Side-chain changes in a minibinder against a STAS/SEC14 domain-containing protein

The target was a STAS/SEC14 domain-containing protein from Flavobacteriaceae.

Target sequence: MGKVLTYPFGKITIYDNYLIAVMNEGVTILPELNDVLENISNDYFSGKNFVYITHRLNSYAVDPNIYFRTSKIENLVGFAVVSGKKIVIDNTDLESVFLSKPFKTYNNLDEAIKWANDLCES

Starting binder sequence: GEEARRELLELMRQTAYINFLLDEGLGNDEVVFRNTLNVLRRNAKDAGIEVSEEEMKRIISEALEKVKQ

Co-folded model of the target and the binder:
């Protein structure tokens, strides 16, 4: 269905209005991931908006400093986290401070995909 | 100075908290603890501010307790 890109840190699958990232167990996501995201934006989403969906199937850590540069990718218009458990993040959370774009959490992938398609149609 | 150190420690608390919060459904606390500690070490080194291993581990343990209530 979507085009799968395989990296040492995980896999990213490209769709029309969104990508789905699944990070490998035990990785640490560092700001250098932004080089990959900028290339994906240019190579697969030139001239159109897209949403970044992370499907957390494995345990990994992130350096939140990544979000400052990620927020500067103009056509990346939203972020979604999909987890097996509902996660509530409010306006005072660190990620809302680091991330200047819409951020949502869901407990199933279909809801995140619906949100991504709705956000890109607006 | 003291202001920069205080700001770094708060960033460390927030980093640990969000990492455990986002991992809540998966439950591999040891992986998250270990990798968060590496992030904190990197942030302290980049800031040129000394934070002991024991203080960083305490920060991470407190974040885990906060997520689990």
């Amino acid at each position: 269905m979507g085009k799968v890109l395989t990296y040492p840190f995980g896999k990213i699958t490209i769709y029309d209005n969104y990508l789905i990232a699944v990070m490998n167990e035990g990785v640490t996501i560092l700001p250098e991931l932004n080089d990959v995201l900028e290339n994906i934006s240019n190579d697969y989403f030139s001239g159109k908006n897209f949403v970044y969906i992370t499907h957390r199937l494995n345990s990994y850590a992130v350096d939140p400093n990544i979000y400052f540069r990620t927020s500067k990718i103009e056509n990346l218009v939203g972020f979604a986290v999909v987890s097996g458990k509902k996660i509530v993040i409010d306006n005072t959370d660190l990620e809302s401070v680091f991330l200047s774009k819409p951020f949502k959490t869901y407990n199933n992938l279909d809801e995140a995909i619906k949100w991504a398609n709705d956000l890109c149609e607006s | 100075g003291e202001e920069a150190r205080r700001e770094l420690l708060e960033l460390m608390r927030q980093t640990a908290y969000i990492n455990f919060l986002l991992d809540e459904g998966l439950g591999n606390d040891e992986v998250v603890f270990r990798n968060t500690l590496n992030v904190l070490r990197r942030n302290a080194k980049d800031a040129g501010i000394e934070v002991s291993e024991e203080e960083m581990k305490r920060i991470i343990s407190e974040a885990l307790e906060k997520v689990k209530q």

Nobody measured binding here; every structure and effect described came from a computer prediction.

The first mutant carried V39I, in the binder's second helix, and was predicted to boost binding. Valine had rested against the target's D63, while isoleucine also reached T28, A61 and V62. The extra carbon probably filled space that valine had left open. This mutant became the parent, meaning the best design so far, on which later changes were built and against which they were judged.

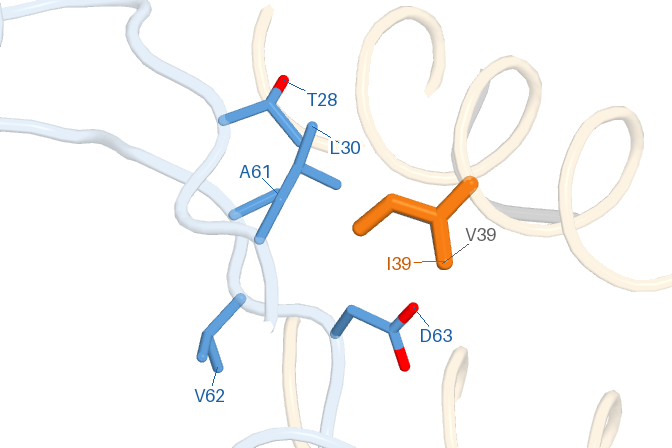
V39I beside target T28, A61, V62 and D63, with the old side chain gray, the new one orange and the target's residues blue. In every panel, a dashed line is a polar contact in that particular model; the text goes by what most predictions agree on, which may be fewer bonds.

Next came L22M, in the binder's first helix, which was predicted to be neutral. Leucine lay against the target's R56, V81 and I89, and methionine kept those neighbors and added F103. The site appeared to accept either hydrophobic side chain, and the longer reach brought no clear advantage. The parent kept leucine.

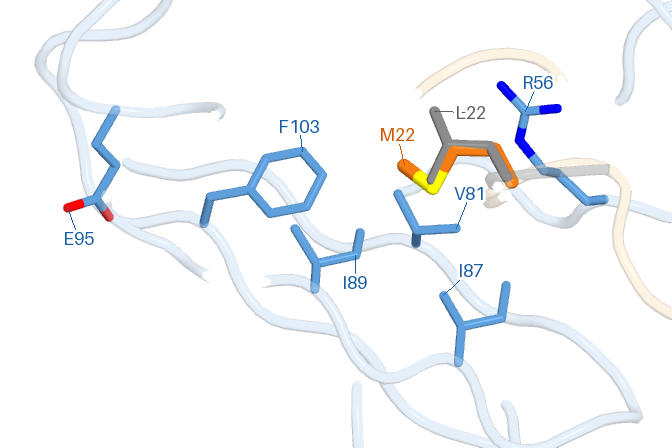
L22M among target R56, V81, I89 and F103.

With D23L and L26Q together, near the end of the first helix, computed binding went down. Leucine at binder position 23 still touched the target's S59 but could not make aspartate's hydrogen bond to it. The binder's L26 had leaned on target R56, L57 and N58, whereas glutamine only grazed R56, S83 and G84. Either loss could have been responsible, and neither change was kept.

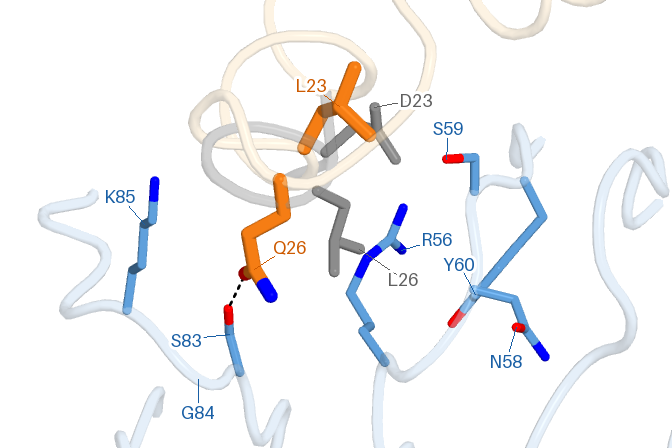
D23L and L26Q near target R56, N58, S59, S83 and G84.

R42M, in the second helix, was predicted to be deleterious. Methionine preserved arginine's contact with the target's L30 but gave up the salt bridge to E32. That suggested the positive charge contributed something a long nonpolar chain could not supply, and arginine stayed.

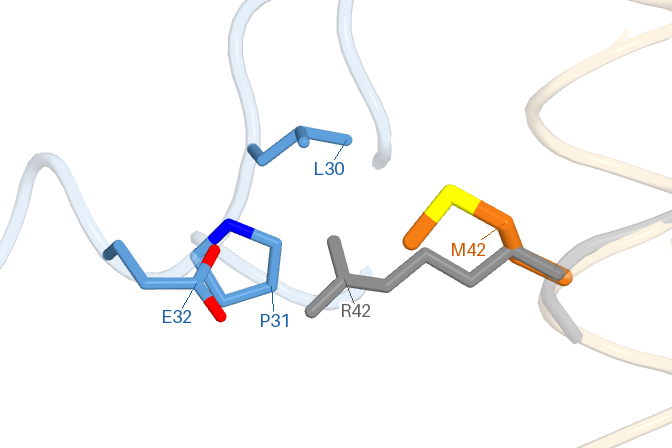
R42M beside target L30, P31 and E32.

In the same helix, T36K was predicted to diminish binding sharply. Threonine had only brushed the target's A61, yet with lysine the binder could no longer be placed reliably on the target. There were thus no trustworthy new contacts to examine, although a long, charged side chain may simply have lacked room. The change was dropped.

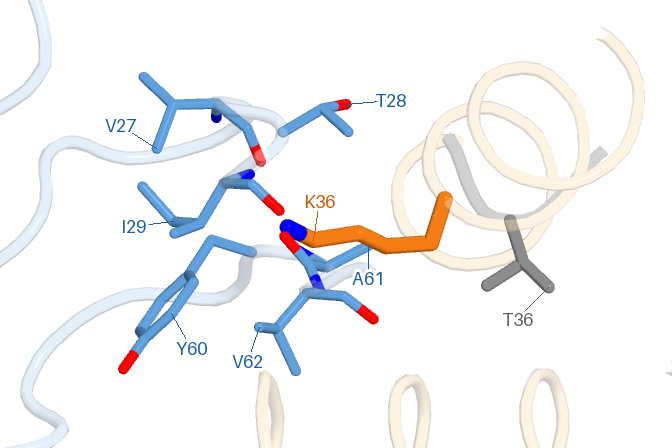
T36K, laid onto the parent's pose, near target V27, T28, Y60 and A61.

Back in the first helix, the binder received I18F, and computed binding went up. Isoleucine had touched just the target's L94, while phenylalanine also met V62, P64, Y67 and F103. The ring seemed to fill a largely hydrophobic pocket. Farther along, the binder's L22 gained contact with target I87, its D23 formed a salt bridge with target R56, and its E24 settled against target K85. I18F joined V39I in the parent.

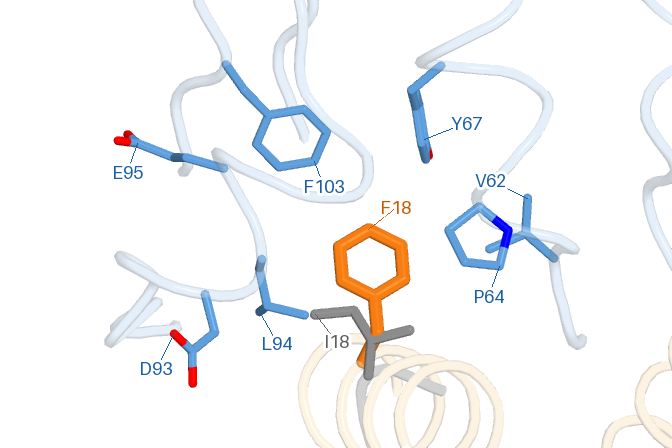
I18F among target V62, P64, Y67, L94 and F103.

The pair Q14L and L21K, both in the first helix, was predicted to be beneficial. At binder position 14, glutamine had contacted the target's F98, and leucine extended this to D93, L94 and V97, a mostly nonpolar helical surface that plausibly suited it. At position 21, lysine exchanged leucine's contacts with target I87 and I89 for V88. The binder's L26 also picked up target N58. Neither change was tested alone, so the credit could not be divided, and both were carried forward.

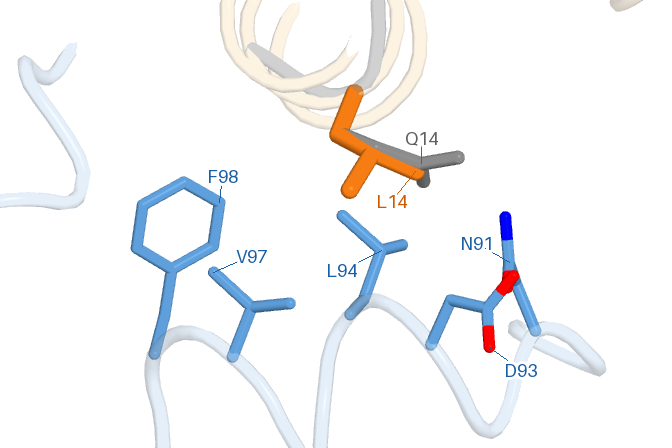
Q14L beside target D93, L94, V97 and F98.

Another mutant combined K21T in the first helix with N43K in the second and was predicted to diminish binding. Threonine only skimmed the target's I87, V88 and I89, where lysine had rested on V88, and the binder's L26 lost target N58. At binder position 43, asparagine's faint contacts with target D63 and N65 gave way to a salt bridge with D63. That new charge pair was evidently not enough to make the combination favorable, and the parent remained as it was.

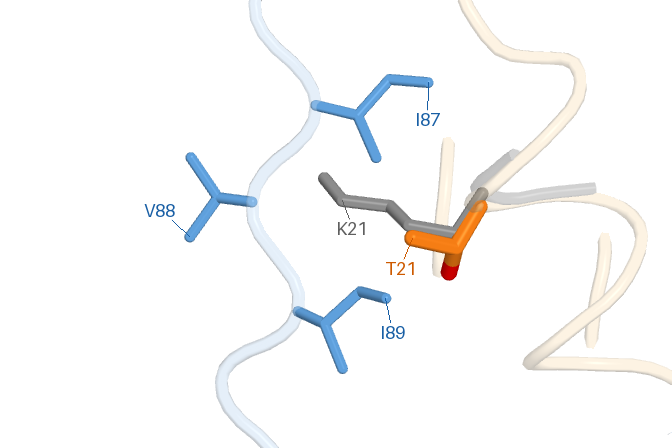
K21T near target I87, V88 and I89.

When N19H was introduced in the first helix, computed binding went down steeply. Asparagine had sat against the target's A61 and made a hydrogen bond to the backbone of V62. With histidine, no dependable arrangement of the complex emerged. A backbone partner offers little freedom to adjust, so the bulkier ring may have been unable to reproduce the amide's geometry. Asparagine was retained.

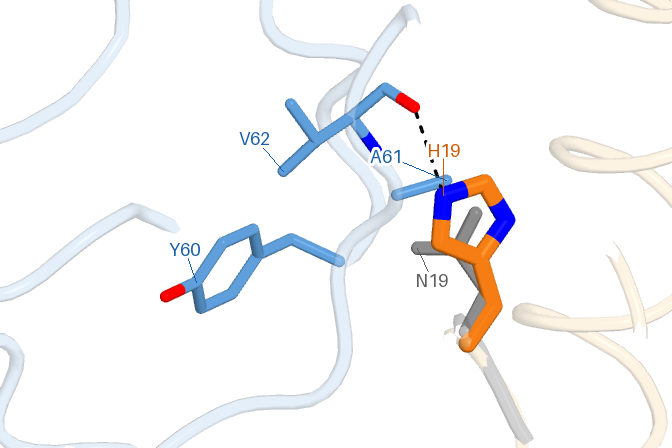
N19H beside target Y60, A61 and V62.

G25A, toward the end of that helix, was predicted to boost binding. Glycine had hardly reached the target's K85, while alanine's methyl group lay against both G84 and K85. Alanine also favors a helix more than glycine does, which may have helped. Elsewhere, the binder's F18 gained target I89, its L26 lost target R56 and L57, and its N35 lost a hydrogen bond to target T28. Despite those losses, this mutant became the parent.

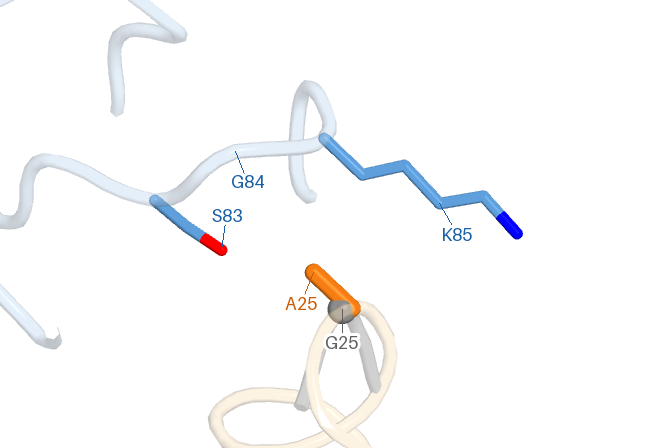
G25A next to target S83, G84 and K85.

Together, L22Q and L26P in the first helix were predicted to be strongly deleterious. Glutamine kept both the contact and the backbone hydrogen bond with the target's R56 but lost the nonpolar V81 and I87. Proline touched target L57, N58 and S59, where leucine had touched only N58, and several other contacts shifted. A polar group in a hydrophobic site and a proline straining the helix were both plausible causes. Both changes were discarded.

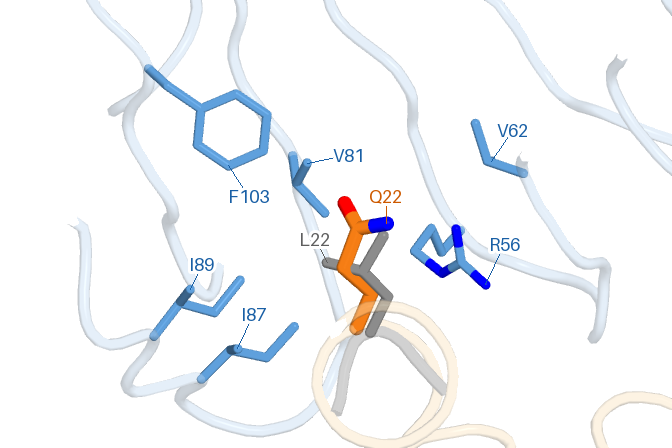
L22Q among target R56, V81, I87 and I89.

F18M was then paired with R42V, one change in each helix, and computed binding went down. Of the target pocket that had surrounded phenylalanine, methionine held only P64. Valine made no lasting contact, giving up arginine's hold on target L30 and E32, and the binder's L14 lost target D93 and L94. Since replacing R42 alone had already been unfavorable, the decline could not be assigned to F18M. Neither change went forward.

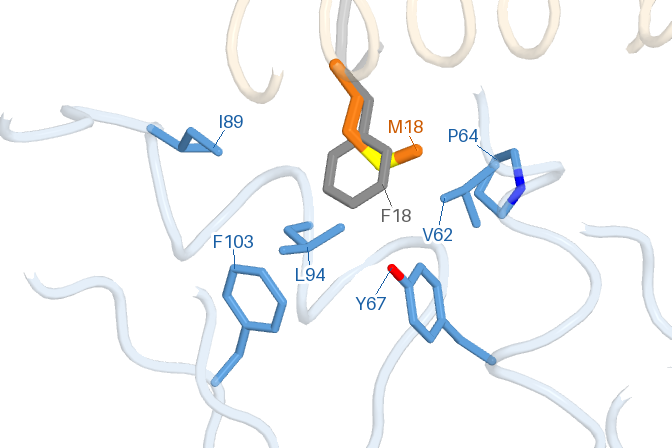
F18M among target V62, P64, Y67, I89, L94 and F103.

The change D23N, from an acid to its amide in the first helix, was predicted to diminish binding. Aspartate had made a salt bridge with the target's R56 and a hydrogen bond with S59. Asparagine instead made hydrogen bonds to R56 and the backbone of Y60, and the binder's N28 and V31 no longer rested on target S59. The negative charge seemed to matter, consistent with the earlier mutant containing D23L, and aspartate stayed.

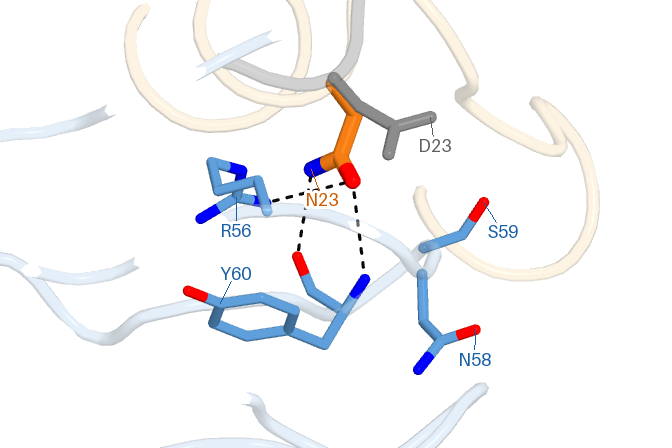
D23N near target R56, S59 and Y60.

For F18Y, which added a hydroxyl to the binder's ring, computed binding held about level. Tyrosine kept the target's V62, P64, Y67 and L94 and made a hydrogen bond to Y67, but it lost I89 and F103. The polar gain may have offset the nonpolar loss. Phenylalanine remained in the parent.

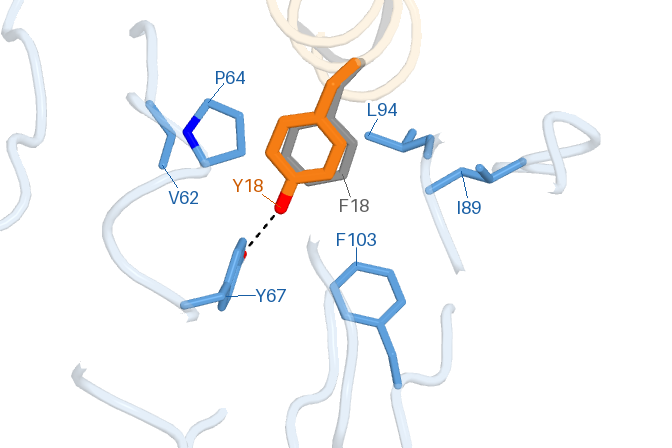
F18Y among target V62, P64, Y67, I89, L94 and F103.

One helical turn away, L14F was predicted to be neutral. Phenylalanine kept leucine's contacts with the target's L94 and F98 and traded D93 for P64. Meanwhile, the binder's F18 lost target P64 and L94, as though the neighboring rings were competing for the same surface. The change was not adopted.

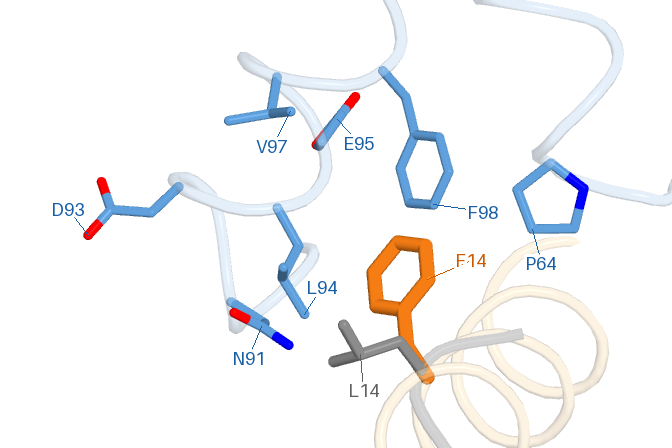
L14F beside target P64, D93, L94 and F98.

L22S, in the first helix, was predicted to diminish binding greatly. Serine still touched the target's R56 but lost the backbone hydrogen bond to it, along with the contacts to V81 and I87. The binder's L14 also lost target L94, and its F18 lost target P64. Taken with the methionine and glutamine mutants, this suggested that position 22 needed a sizable hydrophobic side chain, and leucine stayed.

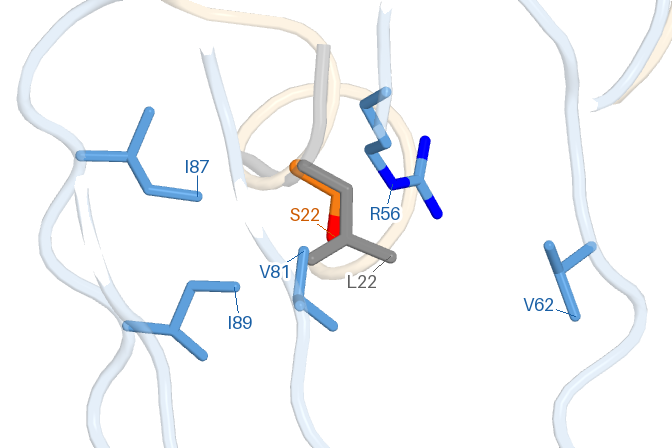
L22S among target R56, V81 and I87.

The best design overall therefore carried Q14L, I18F, L21K, G25A and V39I. Its computed binding was far above that of the starting binder, and its interface was predicted with confidence.

Final binder sequence: GEEARRELLELMRLTAYFNFKLDEALGNDEVVFRNTLNILRRNAKDAGIEVSEEEMKRIISEALEKVKQ

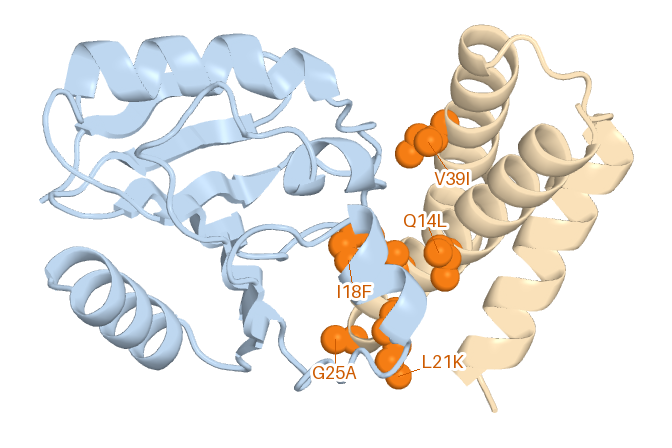
The whole final complex, with the target pale blue, the binder pale orange and the side chains that differ from the start as orange spheres.

So what did this target want from a binder? The predictions favored a hydrophobic face on the first helix, with an aromatic ring at position 18 for the pocket around target V62, P64 and Y67, and leucine or methionine at 22 near target V81. Leucine or phenylalanine served at 14 against target L94 and F98, though leucine's predicted benefit was seen only alongside lysine at 21. Modest additions of bulk were also favored: alanine at 25 against target G84 and K85, and isoleucine at 39 against target T28 and A61 through D63.

Around that face, the predictions favored specific polar partners: asparagine at binder position 19 for the backbone of target V62, aspartate at 23 for target R56 and S59, and arginine at 42 for target E32. They argued against removing either of those charges, and most strongly against a polar residue at 22, histidine at 19 or lysine at 36. Glutamine and proline at 26 also warranted caution, although each was tried only in the company of another change.